Mutating a nanobody against an S-Ena endospore appendage

The target is an S-Ena type endospore appendage protein from Bacillaceae, and the binder is a 117-residue nanobody. All structures and binding effects described here are computed, not measured.

Target sequence: MNCYNKPLGWKEDKCPPRPKVECKTVQFENCAPFSGTGNQSVNTIFDVESNNIPVIAAGTVENFSSQAINVRFERSVSNQPIVLLVQPQSSLTFVYDHLTRIATTGTAPEKTYHGSLKIQVNYSFETKCER

Starting binder: QVQLAESGGGLVQPGGSLRLSCSASGGTKNLWLMGWYRQAPGKQRELVASIQGDEGSNTNYADSVKGRFTISRDNVEKRVYLEMNNLKPEDTAVYYCNAWFDDDVYWGQGTQVTVSS

In silico complex, binder last:
């Protein structure tokens, strides 16, 4: 009766609402030591594989060594990395969006270096809320 | 494979000037960080100056050379230069060109700079 002879209306007097797009935010924190050998090889200390999820990262690179270290920040929106020098016994605070990689080298090729990375990472992605 | 070659070293009196040049060959890409290191006898190799990227506006200097040395870069010719002024005997060392590209670090063979009367 009420469902029958209404073939046209049954399809859409009421268009289904557009799917709600919800932005989910994932946050993680890490404090991780790192070490490497001089300026002879590259040491990756943070890496995000996906280019589809922009990552906002804030943190501090601490250099506990007696030598300066180079820190390279790679972003998915630029083919030019940013390389900064962290002085001995000092730190570098950073905030970058679209961060994909942090890598280090030392400045004294025959000596080890060490430090810590404190980092907070936030990223957002869309989800569909349907059941 | 990138190869680096230094030139411009030599003997100079205190207060004199030298200009070092480093050329990059074999590779095809912009070197993300280029710089100069030096190693005096009995000492460890230390950073003298570095310059990053294509624009070259981000430079770093060791405290001992600030105001006397200037690093610059020619991205077209793939060269990095170190202009050394007011040289002191303490600047005597082998100077090495260095580059960081992609996942690799490259070194030149070194050029001797001697500051002596």
């Amino acid at each position: 009766m009420n469902c029958y002879n209404k073939p046209l209306g049954w399809k859409e007097d009421k268009c289904p609402p557009r799917p709600k797009v919800e932005c989910k935010t994932v946050q993680f924190e890490n404090c991780a030591p790192f070490s490497g050998t001089g300026n002879q090889s590259v040491n990756t200390i943070f890496d995000v594989e996906s280019n589809n999820i922009p990552v906002i990262a804030a943190g501090t690179v601490e250099n506990f060594s007696s030598q300066a270290i180079n820190v390279r920040f790679e972003r998915s929106v630029s083919n030019q990395p940013i390389v900064l020098l962290v002085q001995p016994q000092s730190s570098l605070t950073f905030v970058y969006d679209h961060l994909t990689r942090i890598a280090t080298t030392g400045t004294a090729p025959e000596k080890t270096y060490h430090g810590s990375l404190k980092i907070q990472v936030n990223y957002s992605f869309e989800t569909k809320c349907e059941r | 494979q990138v190869q680096l070659a230094e030139s411009g070293g030599g003997l100079v009196q205190p207060g004199g000037s030298l200009r070092l040049s480093c050329s990059a060959s074999g590779g095809t890409k912009n070197l993300w960080l280029m710089g100069w290191y030096r190693q005096a006898p009995g000492k460890q190799r230390e950073l003298v100056a570095s310059i990053q990227g294509d624009e070259g506006s981000n430079t770093n200097y060791a405290d001992s050379v600030k105001g006397r040395f200037t690093i610059s870069r020619d991205n077209v010719e793939k060269r990095v230069y170190l202009e050394m002024n007011n040289l002191k005997p303490e600047d005597t060392a082998v100077y090495y060109c260095n580059a960081w590209f992609d996942d690799d670090v490259y070194w030149g063979q070194g050029t001797q700079v001697t500051v002596s009367s």

Residues are numbered sequentially along each chain, not by an antibody scheme. The binder starts with CDR3 lying across the target's Asn39 to Val42 loop and neighboring strands, reaching Arg72, Arg101 and Thr105. CDR1 and CDR2 meet the target around Asn70, Pro81 and Val83, while the framework touches its Asn39, Leu85 and Thr107 to Lys111 loop. This design is the first running best, and each mutant is built from the running best and compared with it.

Problem. In CDR3, Asp103 forms a salt bridge with target Arg101, and Val105 rests on target Asn39, Gln40 and Ser41. Would Asp103Arg with Val105Tyr likely compromise the binder's hold?

Solution. Yes, the predicted hold is far weaker, and no reliable pose emerges. Arginine facing arginine may repel, and tyrosine may crowd the loop, but the effects cannot be separated.

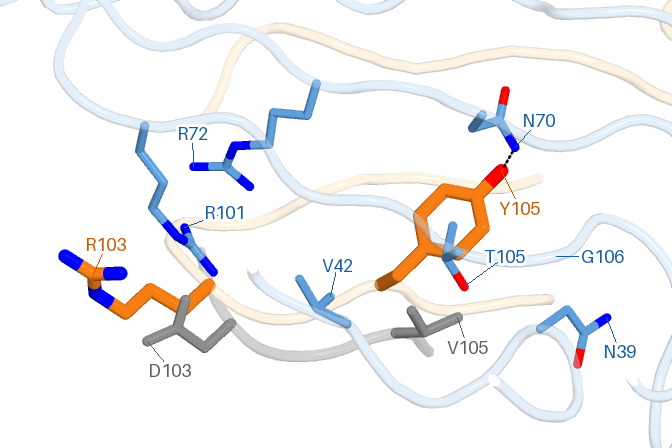
Asp103Arg and Val105Tyr near target Asn39, Val42, Arg72 and Arg101, with old side chains gray, new ones orange and target residues blue. Each close-up shows one of several predicted models, with close polar atoms joined by dashes; only those that persist from model to model count as bonds in the text.

Problem. Asp102 in CDR3 hydrogen-bonds through its backbone to target Arg72. Would Asp102Gly be a step backward?

Solution. Yes, predicted binding worsens. The backbone bond survives and binder Asp103 gains a salt bridge to target Arg72, so the contacts do not explain the decline.

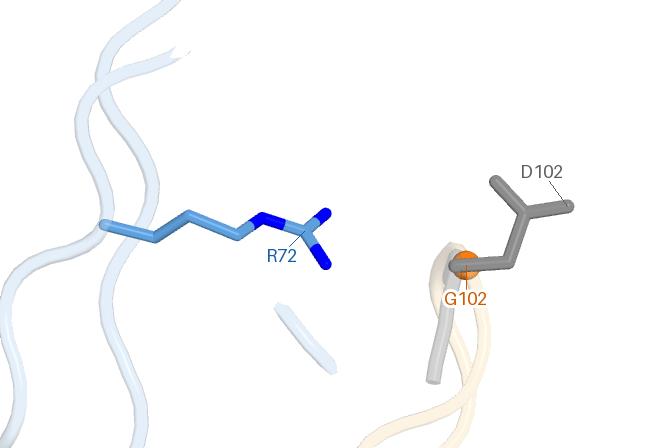
Asp102Gly beside target Arg72.

Problem. Trp100 in CDR3 lies against target Val42, Arg72 and Ala103 to Thr105. State how Trp100Ser alters the interaction.

Solution. The modelled interaction is diminished. Serine only grazes target Thr105, and binder Tyr37, Asn98 and Asp102 lose hydrogen bonds. Binder Trp32 picks up contacts with target Val42, Val83 and Thr105, but apparently cannot make up for the missing ring.

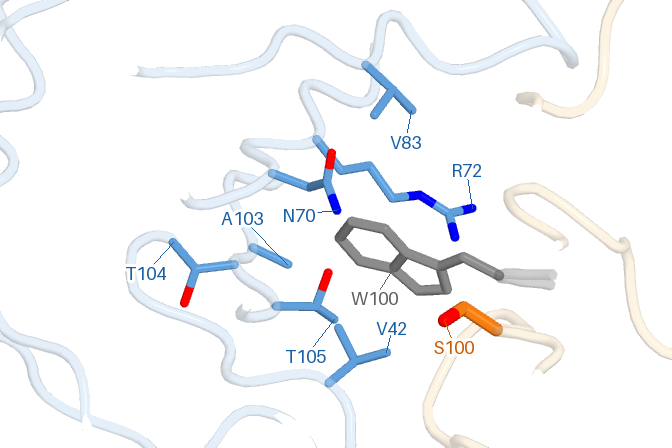
Trp100Ser among target Val42, Arg72, Ala103, Thr104 and Thr105.

Problem. Gly53 in CDR2 brushes target Gln80, Trp100 covers the patch around target Val42 and Thr105, and Asp102 bonds to target Arg72. Does a mutant with Gly53Leu, Trp100Phe and Asp102Gly outperform the running best?

Solution. Yes, it is predicted to bind better and becomes the running best. The pose shifts: Phe100 sits on target Asn39, Val42 and Thr105, Gly102 keeps the backbone bond, and Leu53 finds no lasting contact. Binder Tyr37 gains a hydrogen bond to the backbone of target Thr107, while a few contacts elsewhere lapse. The gain belongs to the combination, even though Asp102Gly alone was unfavorable.

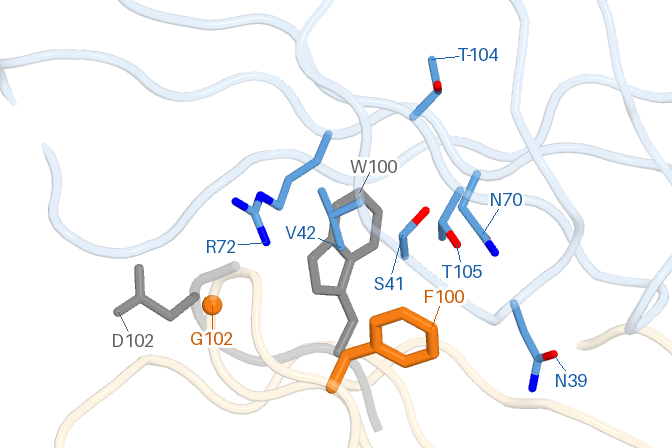
Trp100Phe and Asp102Gly with target Asn39, Val42, Arg72 and Thr105.

Problem. Asp54 in CDR2 lightly touches target Gln80 and Val83, Phe100 sits on target Asn39, Val42 and Thr105, and Gly102 bonds to target Arg72. What happens to binding with Asp54Ser, Phe100Pro and Gly102Asn?

Solution. Predicted binding falls sharply, leaving no dependable pose. Proline removes the aromatic ring and constrains the backbone, a plausible cause, though any of these mutations could contribute.

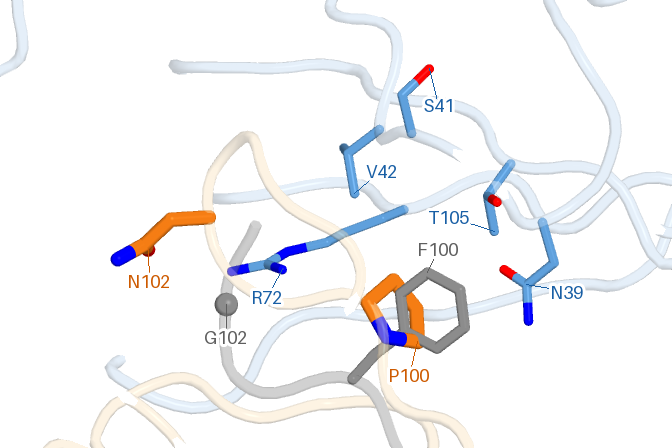
Phe100Pro and Gly102Asn near target Asn39, Val42, Arg72 and Thr105.

Problem. Asn30 in CDR1 leans on target Pro81, and Asn58 in CDR2 just reaches target Val83. Would Asn30Ser with Asn58Thr likely loosen the hold?

Solution. Unlikely; the predicted hold tightens greatly, and both mutations enter the running best. Ser30 only skims target Asn79 and Pro81, Thr58 meets target Leu85, and binder Asp54 settles against target Val83. Threonine's methyl group may suit the nonpolar leucine, but neither mutation is tested alone.

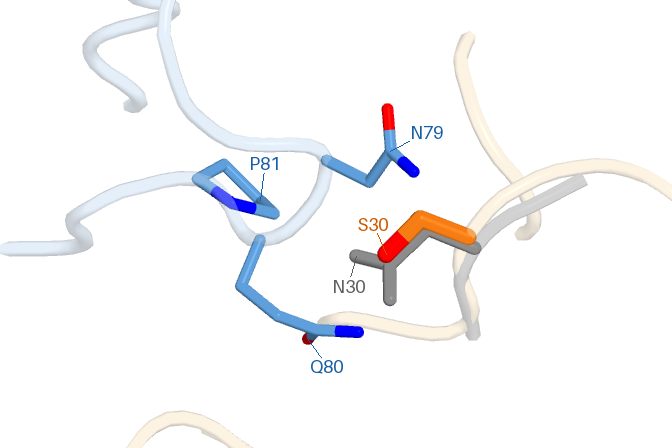
Asn30Ser beside target Asn79, Gln80 and Pro81.

Problem. Asp54 now touches target Val83 and hydrogen-bonds to its backbone, and Thr58 contacts target Leu85. Asp103 touches target Val42 and pairs with Arg72 and Arg101, though the like-charged Glu74 is close. Would Asp54Trp, Thr58Asp and Asp103Leu together be a step backward?

Solution. Yes, a large one in the prediction, with no credible pose. Leucine cannot form salt bridges, tryptophan adds much bulk, and aspartate brings charge to a nonpolar contact. Any of these might be responsible.

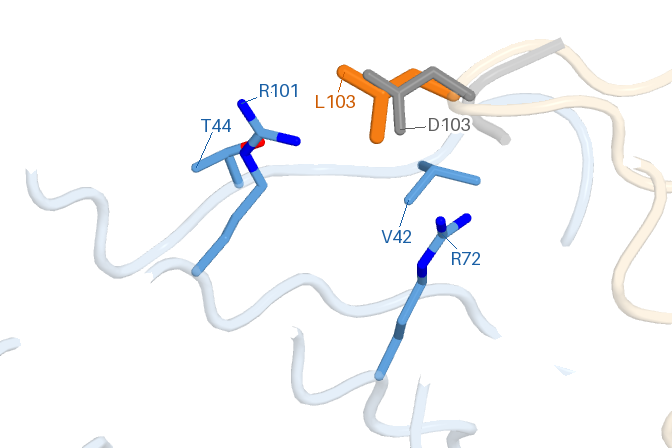
Asp103Leu near target Val42, Thr44, Arg72 and Arg101.

Problem. Phe100 contacts target Asn39, Val42 and Thr105. State how Phe100Trp, which restores the original residue, alters the interaction.

Solution. The computed interaction is greatly diminished. Tryptophan keeps those contacts and adds target Ser41, but binder Leu33 loses target Asn70 and binder Gln52 loses target Leu84. In this background, the larger ring may push other parts of the binder out of place.

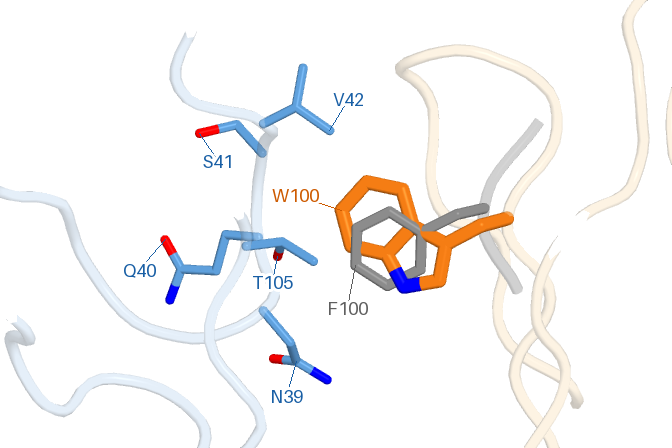
Phe100Trp against target Asn39, Ser41, Val42 and Thr105.

Problem. Gln52 in CDR2 lies on target Val83 and Leu84, hydrogen-bonding to Asn70 and the Leu84 backbone. Does Gln52Ala outperform the running best?

Solution. Yes, predicted binding improves, and the mutation is carried forward. Alanine keeps only the contact with target Val83, while binder Asp54 gains target Gln80, binder Arg45 gains target Pro109, and binder Trp32 leaves target Thr105. A small side chain may let the surfaces settle together, and glutamine's hydrogen bonds may not have repaid the cost of shedding water.

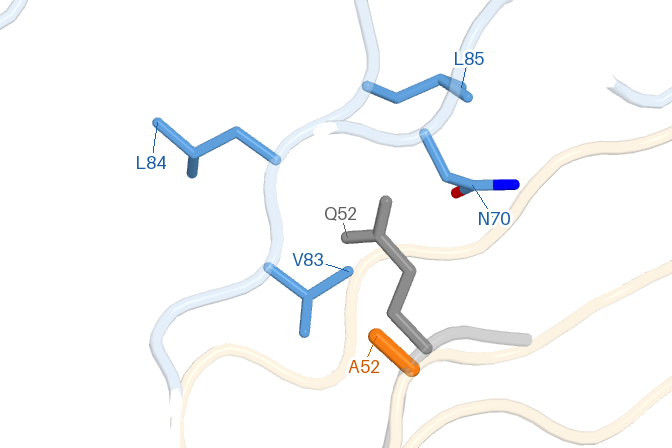
Gln52Ala near target Asn70, Val83, Leu84 and Leu85.

Problem. Phe100 still rests on target Asn39, Val42 and Thr105. What happens to binding with Phe100Tyr?

Solution. Predicted binding stays about level, so phenylalanine remains. Tyrosine preserves the packing on target Val42 and Thr105 and hydrogen-bonds to Asn39 and Thr105. The shared ring seems to matter more than the added bonds.

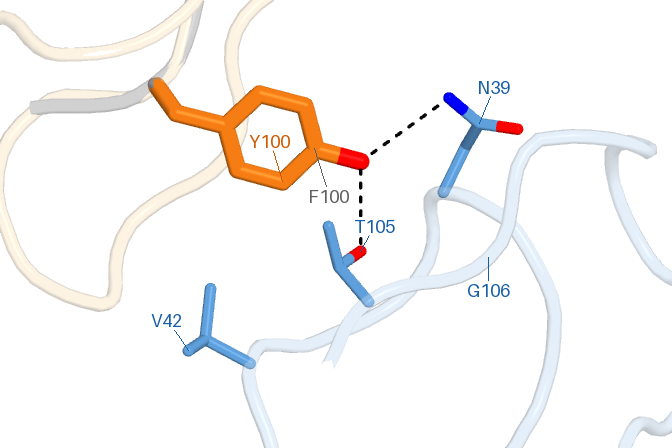
Phe100Tyr with target Asn39, Val42, Thr105 and Gly106.

Problem. Gly102 holds target Arg72 through its backbone. Would Gly102Arg likely compromise the binder's hold?

Solution. Yes, severely, according to the prediction. The new arginine forms a salt bridge with target Glu74 and touches Arg101, but brings positive charge close to both Arg72 and Arg101. The backbone bond disappears, as do binder Asp103's bridge to target Arg72 and binder Asn98's bond to target Asn39. Repulsion probably outweighs the new pairing.

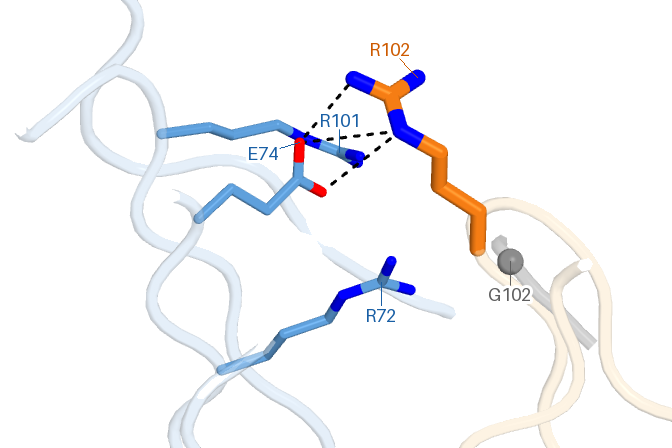
Gly102Arg among target Arg72, Glu74 and Arg101.

Problem. Leu33 in CDR1 contacts target Asn70, Phe100 sits on target Asn39, Val42 and Thr105, and Val105 grazes target Asn39 to Ser41. Would Leu33Glu, Phe100Ala and Val105Leu together be a step backward?

Solution. Yes, predicted binding worsens greatly, and no trustworthy pose is found. Losing the ring is a likely contributor, as is placing a charge at binder position 33, but neither is isolated here.

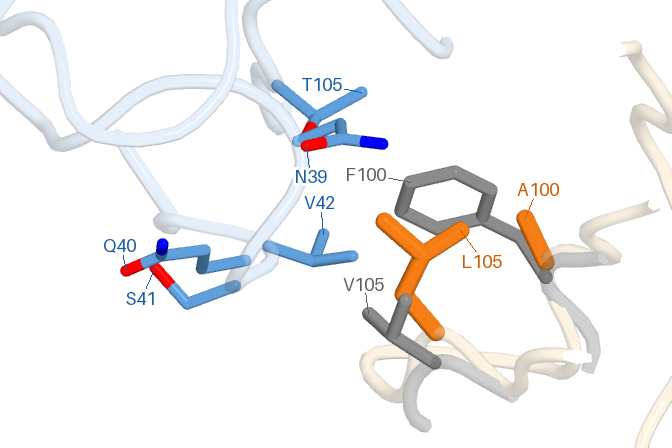
Phe100Ala and Val105Leu laid onto the earlier design's pose, near target Asn39 to Val42 and Thr105.

Problem. The ring of Phe100 spans target Asn39, Val42 and Thr105. State how Phe100Val alters the interaction.

Solution. The modelled interaction weakens. Valine scarcely reaches target Val42, and binder Trp107 loses its contact with target Asn39. Being nonpolar appears insufficient without the reach of a ring.

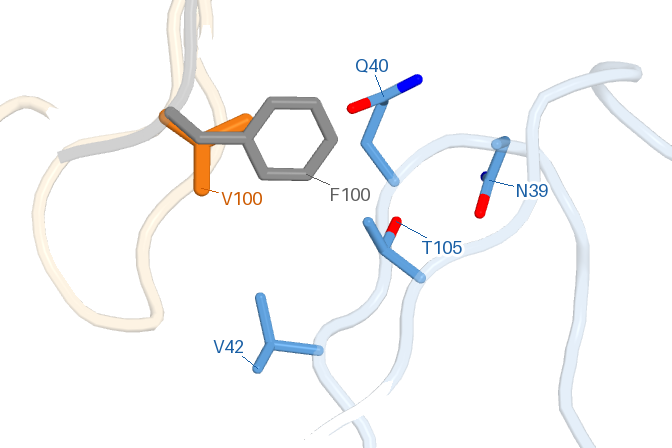
Phe100Val near target Asn39, Gln40, Val42 and Thr105.

Problem. Asp54 lies against target Gln80 and Val83 and hydrogen-bonds to the Val83 backbone. Does Asp54Glu outperform the running best?

Solution. No, it is predicted to underperform. Glutamate touches target Gln80 and Pro81 but leaves Val83, whose backbone bonds to binder Thr58 instead. With the charge unchanged, the extra length is the likely problem.

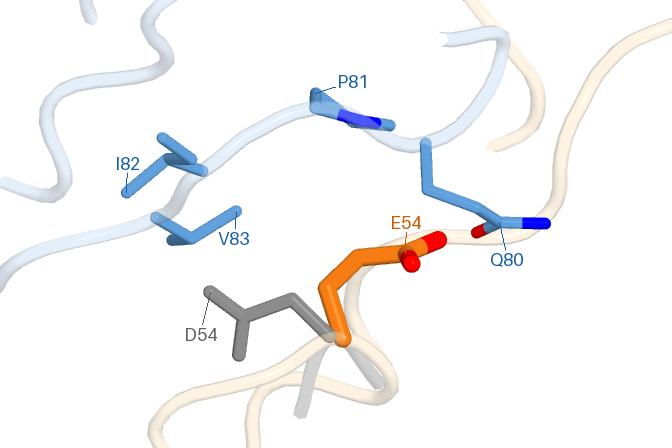
Asp54Glu alongside target Gln80 to Val83.

Problem. Phe100 covers target Asn39, Val42 and Thr105, and Gly102 bonds to target Arg72. What happens to binding with Phe100Pro and Gly102Asn, this time keeping Asp54?

Solution. Predicted binding drops steeply. Asn102 retains the backbone bond, but Pro100 hardly touches target Val42, and binder Asp103 loses that contact. Binder Trp32 reaches target Val42 and Thr105, as it did with Trp100Ser. The missing ring is again a likely cause, though asparagine may contribute.

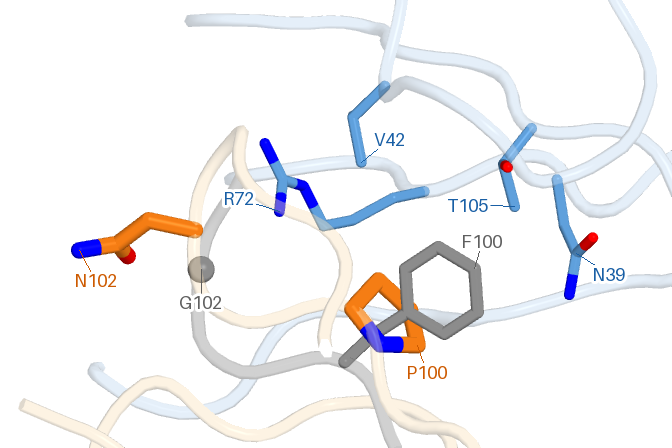
Phe100Pro and Gly102Asn with target Asn39, Val42, Arg72 and Thr105.

The best design overall carries Asn30Ser, Gln52Ala, Gly53Leu, Asn58Thr, Trp100Phe and Asp102Gly. It is predicted to bind far better than the starting design, with a confidently modelled interface.

Final binder: QVQLAESGGGLVQPGGSLRLSCSASGGTKSLWLMGWYRQAPGKQRELVASIALDEGSTTNYADSVKGRFTISRDNVEKRVYLEMNNLKPEDTAVYYCNAFFGDDVYWGQGTQVTVSS

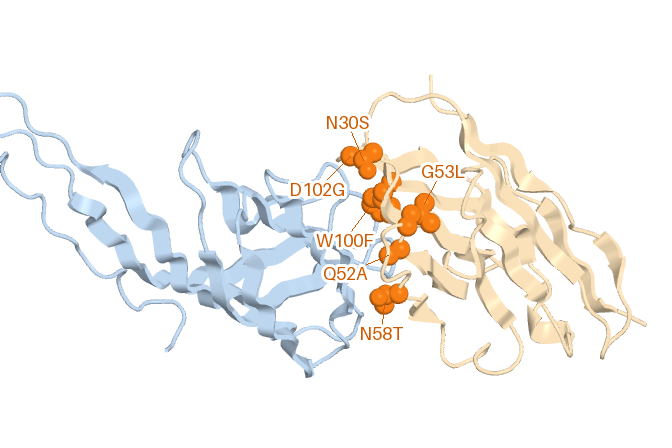
The whole final complex, with the target pale blue, the binder pale orange and side chains that differ from the start as orange spheres.

Against this target, the predictions favor a single aromatic ring, phenylalanine or tyrosine, at binder position 100 to cover target Asn39, Val42 and Thr105. Smaller residues fare worse there, as does tryptophan in the shifted pose. Facing target Arg72 and Arg101, the best design uses a backbone hydrogen bond from position 102 and an aspartate at 103, although the aspartate's role is never tested alone. Positive charge nearby is best avoided.

Around target Val83, the predictions favor compact side chains: alanine over glutamine at binder position 52, and aspartate over glutamate at 54. Ser30 and Thr58 are supported only as a pair, and Leu53 and Gly102 only as part of their combination with Phe100. Binder Trp32 and Leu33 supply nonpolar contact with target Arg72, Pro81, Val83 and Asn70, while binder Tyr37, Asn98 and Trp107 gather around target Asn39. Extra hydrogen bonds or salt bridges bring no assured predicted gain, especially when they disturb these contacts.